Q: The target is a cupin domain-containing protein from Negativicutes, or possibly one domain of it: MIKRAGTFNEEIRPNMLGGKGEVKLMHLMEGGEFQGKGRLFSINTIKPGCSIGSHQHKGDVEAYYVLKGEATYYDNGERTILKPGDMAFTDNMQSHGIENEGTEDVEVLALILYA

The starting design is a 71-residue minibinder: QPTQEQREFAEMQLDFLKEALEKHPDDKDLQALRREAIRDAKRGLSRREQHQFLQQFHDILRKKHPDDDYV

Computed backbone of the complex, before any changes:
Amino acid sequence: MIKRAGTFNEEIRPNMLGGKGEVKLMHLMEGGEFQGKGRLFSINTIKPGCSIGSHQHKGDVEAYYVLKGEATYYDNGERTILKPGDMAFTDNMQSHGIENEGTEDVEVLALILYA
Amino acid sequence: QPTQEQREFAEMQLDFLKEALEKHPDDKDLQALRREAIRDAKRGLSRREQHQFLQQFHDILRKKHPDDDYV
Repeated sequence: MIKRAGTFNEEIRPNMLGGKGEVKLMHLMEGGEFQGKGRLFSINTIKPGCSIGSHQHKGDVEAYYVLKGEATYYDNGERTILKPGDMAFTDNMQSHGIENEGTEDVEVLALILYA
Repeated sequence: QPTQEQREFAEMQLDFLKEALEKHPDDKDLQALRREAIRDAKRGLSRREQHQFLQQFHDILRKKHPDDDYV
């Protein structure tokens, strides 16, 4: 099966985990396609001033790969800047958050797998 | 008898449900899932059953409490 550009389901999630504004998710995989082994494979768009509040992963892990823009990223509370081509990995029971303090959209490829 | 890994999962599971129920104390789906988790802690969940719980939990959050579901 091939999924063509422009055909993916999109979802807007406001105030994610105490964050600011909203985040758009473009779902690359959905439902049974994960075969019970994950729950997210998406491109997340974070507009200027928007964020996902810091949170702990419980029973799963997450990778963010930056496709576009520069993100302020909190790795277990430690602030850093992620640039296109950078990847952040949050292991089970670790915490992270992400915000766009810049002037251009941030896009990340996000993957959540169960541990 | 549950393994150490299964006991650690159950502890995390119950903490996760406690946090969700502090925010949404009247949510009947979360309440039911917590009762099930208490029963399951005594026998220990297989890896597949652990993933099924996580799927159920995140499905509830995505549909009923989307501000609380993480991505």

How does it sit?

A: Every structure and outcome here is computed, with no experiment behind it. The binder's first helix sets Met12, Phe16 and Glu19 around target Lys58. Its third helix brings His51, Leu54 and Gln55 to target Tyr114, and His58 to target Arg39. In its tail, Asp69 forms salt bridges with target Arg13 and Arg39, Tyr70 lies against target Leu17, Arg39, His55 and His57, and Val71 meets target Met16, Leu25 and Leu40. This design is the first parent, and any mutant predicted to bind better takes its place.

Q: Determine whether binding rises after the binder mutations His58→Glu and Tyr70→Arg.

A: No, predicted binding falls sharply. The mutant cannot be placed reliably, so its contacts are unknown. It gives up rings that rest on target Arg39, along with the tyrosine that hydrogen-bonds to target Asp60. The new arginine might repel Arg39, but either mutation could be responsible.

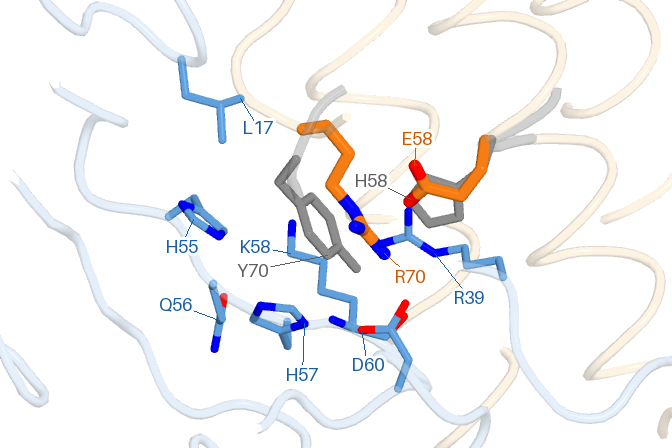
Tyr70→Arg and His58→Glu laid onto the parent's pose, with old side chains gray, new ones orange and target residues, including Arg39 and Asp60, blue. Here and below, any dashes link polar atoms that lie close in one sampled model; the discussion ignores those that don't recur across predictions.

Q: Do Asp69→Tyr and Tyr70→Pro disrupt association with the target?

A: No, predicted association is promoted, and this becomes the parent. Tyr69 leans on target Arg39 in place of the salt bridges. Pro70 keeps the backbone hydrogen bond to Arg39 but sheds the tyrosine's other contacts. Proline may stiffen the tail in a useful shape, though the contacts alone don't explain the gain.

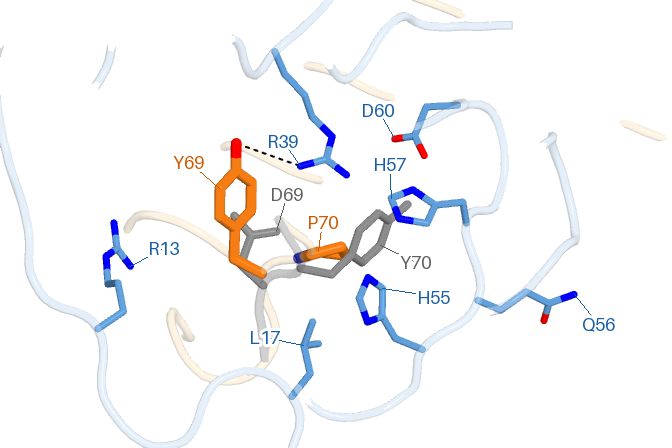
Tyr70→Pro and Asp69→Tyr near target Arg13, Arg39 and His55.

Q: Would Pro70→Asp be a gain or a loss for binding?

A: A predicted loss. Asp70 adds a salt bridge to target Arg39 and a hydrogen bond to target His57, but sits close to the target's negative Asp60. That repulsion, or the loss of proline's rigidity, may outweigh the additions.

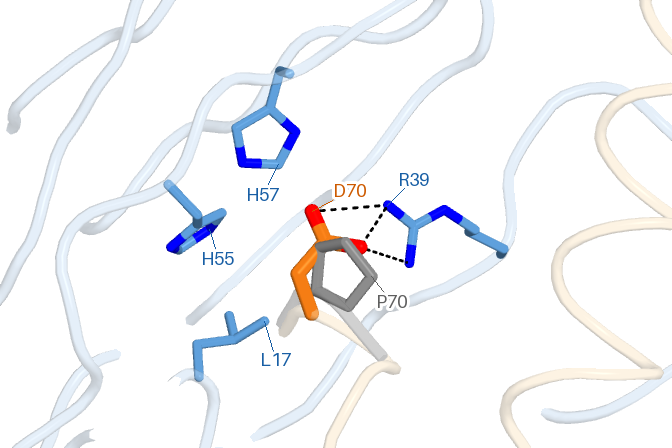
Pro70→Asp among target Leu17, Arg39, His55 and His57.

Q: Assess whether Leu54→Tyr damages binding.

A: It does; modelled binding suffers. Either side chain touches target Gly59 and Tyr114, but binder Met12 now leaves target Lys58 and Gly59, and binder Asp67 loses its backbone hydrogen bond to target Leu17. The larger ring may nudge the binder out of position.

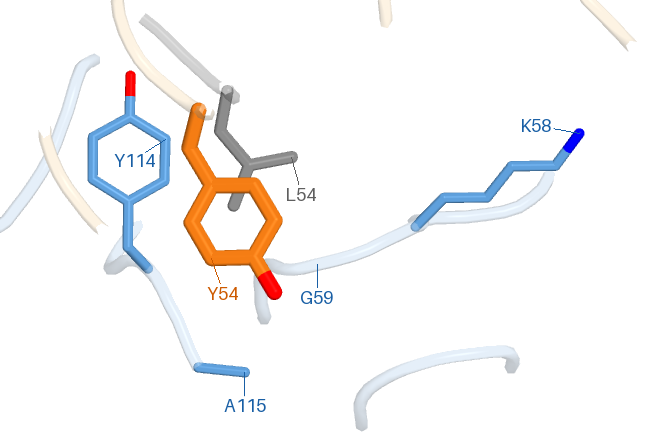
Leu54→Tyr beside target Gly59 and Tyr114.

Q: Say whether Pro66→Ala with Pro70→Glu hurts or helps binding.

A: It is predicted to hurt. Ala66 still touches target Arg13. Glu70 pairs with target Arg39 but, like aspartate, approaches target Asp60. This suggests that an acid is a poor substitute for Pro70, although Ala66 may share the blame.

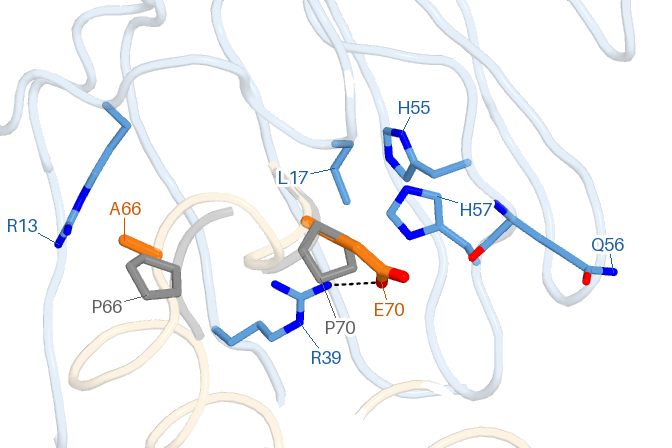
Pro70→Glu and Pro66→Ala with target Arg13, Leu17, Arg39 and His55.

Q: Determine whether binding rises after Gln55→Asp and Asp67→Lys.

A: Yes, predicted binding rises, and both are carried forward. Asp55 retains the hydrogen bond to target Tyr114 and also settles against that residue. Lys67 keeps the backbone link to target Leu17 and adds contact with target Asn15. Closer packing at either site could account for the gain.

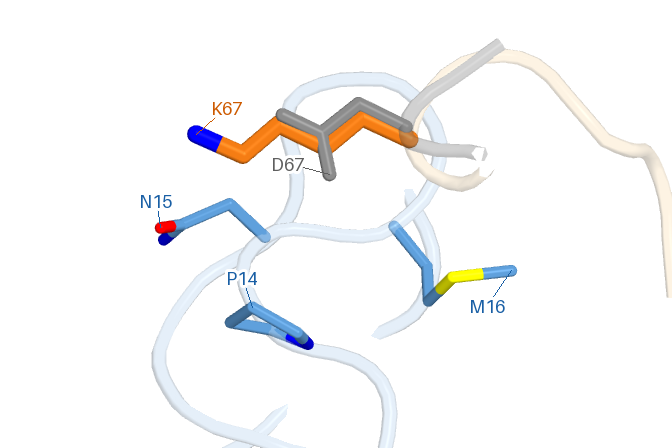
Asp67→Lys alongside target Pro14, Asn15 and Met16.

Q: Does Arg47→Val disrupt association?

A: No, computed association is essentially unaffected, and the parent stays. Arg47 only grazes target Ala115 in this parent, and valine makes no lasting contact, so there seems little to lose.

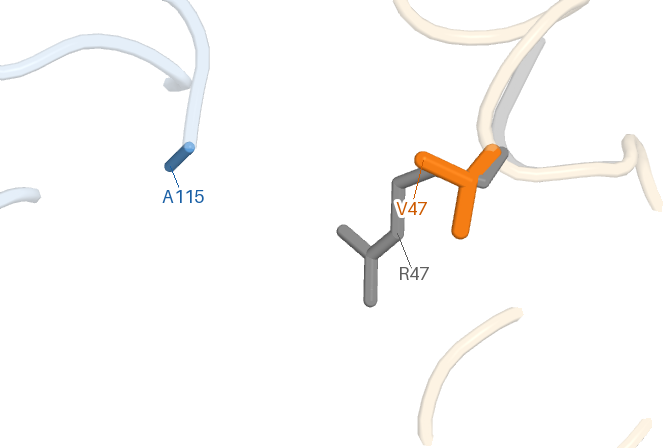
Arg47→Val near target Ala115.

Q: Would Arg47→Lys with Tyr69→Asp be a gain or a loss?

A: A predicted gain, giving a new parent. Lys47 just brushes target Ala115, as arginine does. Asp69 trades tyrosine's packing and hydrogen bond at target Arg39 for salt bridges to target Arg13 and Arg39, while binder Val71 slips off target Met16. The restored charge pairing is the likelier cause, though it isn't tested alone.

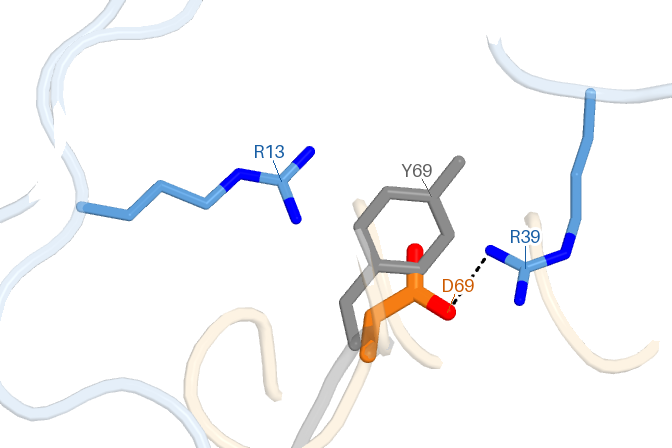
Tyr69→Asp with target Arg13 and Arg39.

Q: Assess whether Met12→His and Val71→Ile damage binding.

A: They do; predicted binding suffers. Binder residue 12 shifts from target Lys58 to Met93. Ile71 keeps valine's contacts, reaches target Met16 and Ile52, and hydrogen-bonds through its backbone to target His55. These richer contacts don't explain the decline, and neither mutation can be singled out.

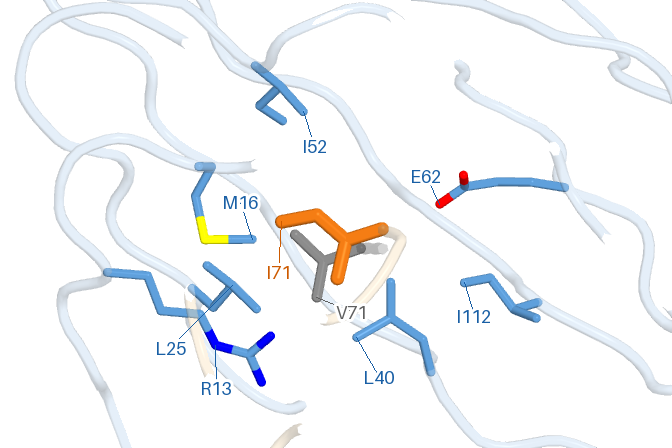
Val71→Ile among target Met16, Leu25, Leu40 and Ile52.

Q: Say whether Pro70→Trp with Val71→Leu hurts or helps.

A: It hurts predicted binding badly. Trp70 holds the backbone bond to target Arg39 but loses proline's contact with target His55. Leu71 touches target Met16, giving up target Leu25 and Leu40 and the hydrogen bond to target Tyr64. The bulkier tail probably no longer fits its hollow.

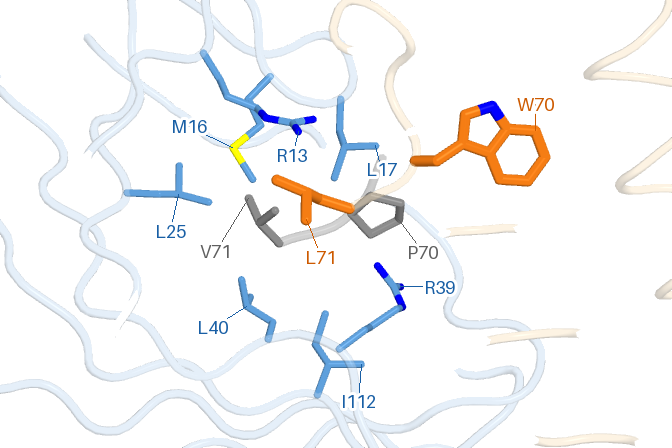
Val71→Leu and Pro70→Trp with target Met16, Leu25, Arg39 and Leu40.

Q: Determine whether binding rises after Phe16→Met.

A: Yes, it rises in the prediction, and this mutant becomes the parent. The binder's new Met16 lies against target Lys58 as phenylalanine does, and binder Asp15 gains a salt bridge to that lysine. A slimmer, flexible side chain may give the charges room to meet.

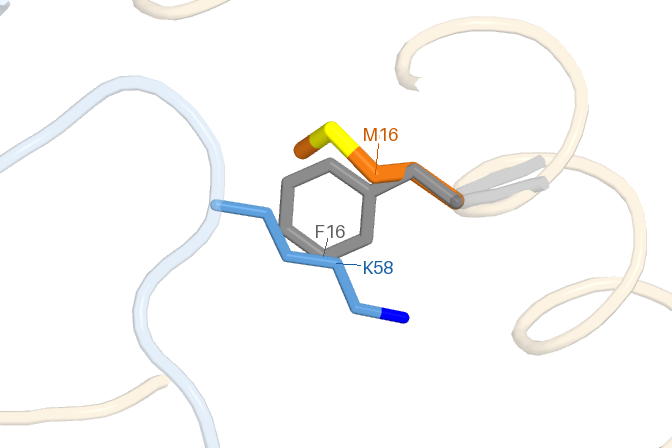
Phe16→Met beside target Lys58.

Q: Do Leu54→Thr and Asp55→Val disrupt association?

A: Yes, modelled association is severely disrupted. Both residues still touch target Tyr114, but valine's side chain cannot hydrogen-bond to it, and threonine offers less hydrophobic surface than leucine. Binder His51 switches its hydrogen bond from target Ala115 to Gly36, and binder Asp69 loses target Arg13. A new bond between binder His58 and target Asp60 apparently fails to compensate.

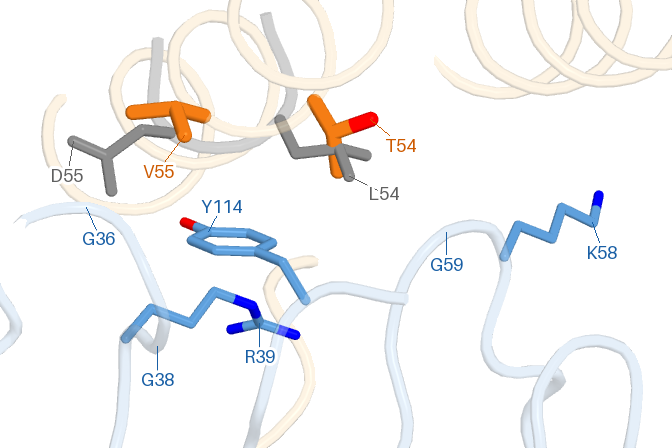
Leu54→Thr and Asp55→Val near target Gly36, Gly59 and Tyr114.

Q: Would Met12→Ser be a gain or a loss?

A: Neither one, by prediction, so methionine stays. In this parent it spans target Lys58, Gly59 and Met93, whereas serine only skims Lys58 and Met93. That packing seems to contribute little.

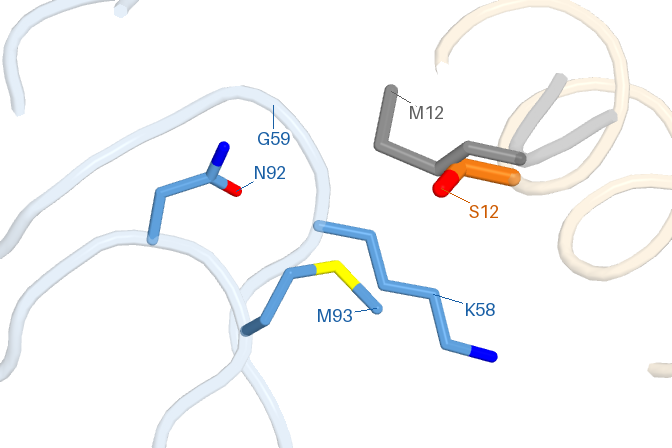
Met12→Ser facing target Lys58, Gly59 and Met93.

Q: Assess whether Glu19→Gly and Asp55→Asn damage binding.

A: They don't; computed binding is stable, and the parent is kept. Gly19 gives up the salt bridge to target Lys58, while Asn55 preserves both packing and hydrogen bonding with target Tyr114. Binder position 55 may therefore need a short polar group more than a charge.

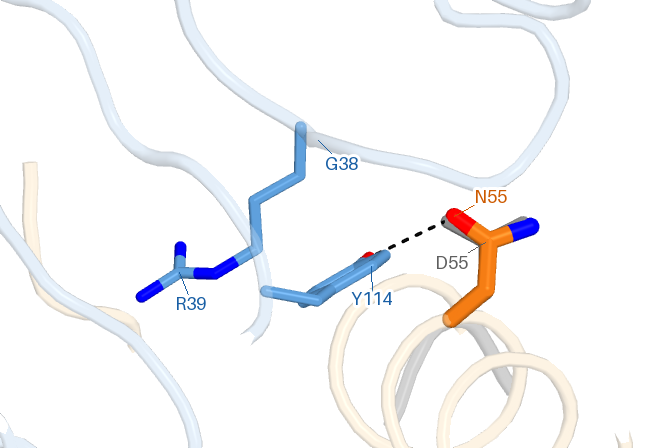
Asp55→Asn with target Gly38, Arg39 and Tyr114.

Q: Say whether Met12→Thr with Arg62→Glu hurts or helps.

A: Neither; predicted binding is about level, and the parent stands. Thr12 retains only the contact with target Lys58. Where Arg62 hardly reaches target Arg13, Glu62 forms a salt bridge, but it also nears target Glu11, and binder Asp69 loses its own bridge to Arg13. These effects may cancel.

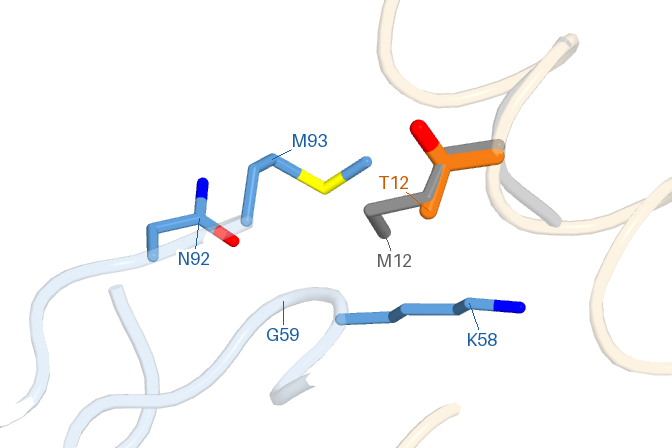
Met12→Thr near target Lys58, Gly59 and Met93.

Q: Determine whether binding rises after His51→Arg and Leu54→Phe.

A: No, it is predicted to fall steeply. Arg51 stays against target Tyr114 but lacks histidine's hydrogen bond to the backbone of target Ala115. Phe54 still meets target Gly59 and Tyr114, while binder Met12 loses target Met93. The missing bond could matter, as could crowding by a ring, echoing Leu54→Tyr.

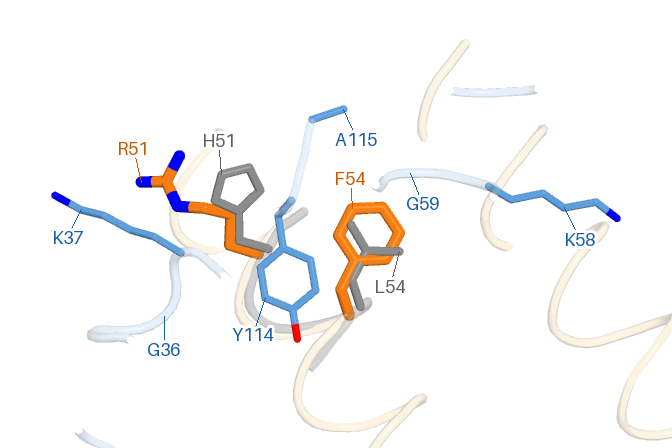
Leu54→Phe and His51→Arg beside target Gly59, Tyr114 and Ala115.

Q: Does Leu54→Ile disrupt association?

A: No, predicted association is much the same, and leucine is retained. Isoleucine covers target Gly59 and Tyr114 too, consistent with a site that suits a medium-sized aliphatic side chain.

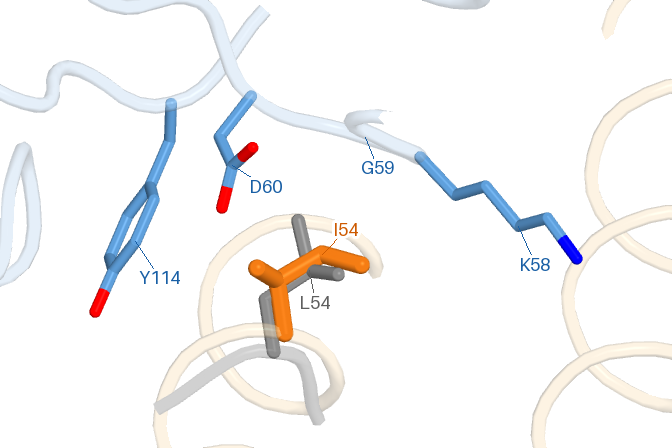
Leu54→Ile next to target Gly59 and Tyr114.

Q: Would Glu19→Asn with Asp68→Glu be a gain or a loss?

A: Neither is predicted, so the parent is unchanged. Asn19 has only glancing contact with target Lys58 in place of a salt bridge, and either acid at binder position 68 scarcely reaches target Leu17. Binder Pro70 gains contact with Leu17 as binder Asp69 loses target Arg13. Again, the Glu19 bridge looks dispensable.

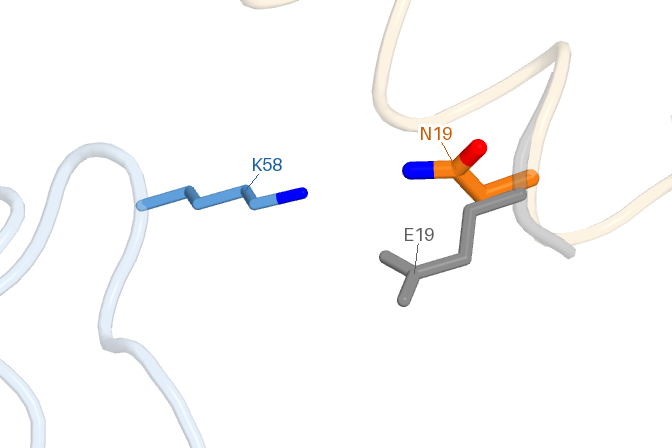
Glu19→Asn near target Lys58.

Q: Which design comes out best overall?

A: The parent established by Phe16→Met, which also carries Arg47→Lys, Gln55→Asp, Asp67→Lys and Tyr70→Pro, with Asp69 restored. It is predicted to bind far better than the start, with a confidently modelled interface.

Its sequence is: QPTQEQREFAEMQLDMLKEALEKHPDDKDLQALRREAIRDAKRGLSKREQHQFLDQFHDILRKKHPKDDPV

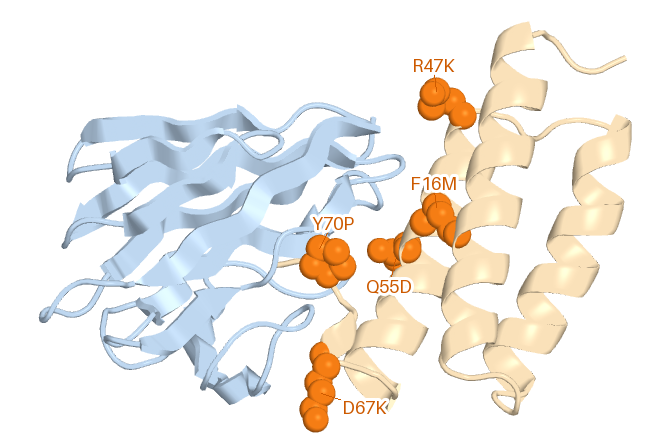
The whole final complex, with the target pale blue, the binder pale orange and side chains that differ from the start as orange spheres.

Q: What does this target want from a binder?

A: The predictions favor an interface carried by the tail and third helix. In the tail, they favor an acid at 69 for target Arg13 and Arg39, proline at 70, and compact valine at 71 against target Leu25 and Leu40. Lys67 pairs its backbone with target Leu17, though its benefit is seen only together with Asp55.

On the third helix, they favor histidine at 51 to reach the backbone of target Ala115, leucine or isoleucine at 54, and a short hydrogen-bonding residue, aspartate or asparagine, at 55 for target Tyr114. On the first helix, they favor methionine at 16, with Asp15 pairing with target Lys58. Binder positions 12, 19 and 47 accept smaller side chains.

They disfavor acids at 70 near target Asp60, bulkier residues at the tail's tip, aromatic rings at 54, and losing the hydrogen bonds made by 51 and 55, although several of these lessons rest on paired mutations. Extra contacts alone do not ensure better predicted binding; size and neighboring charges appear to matter more.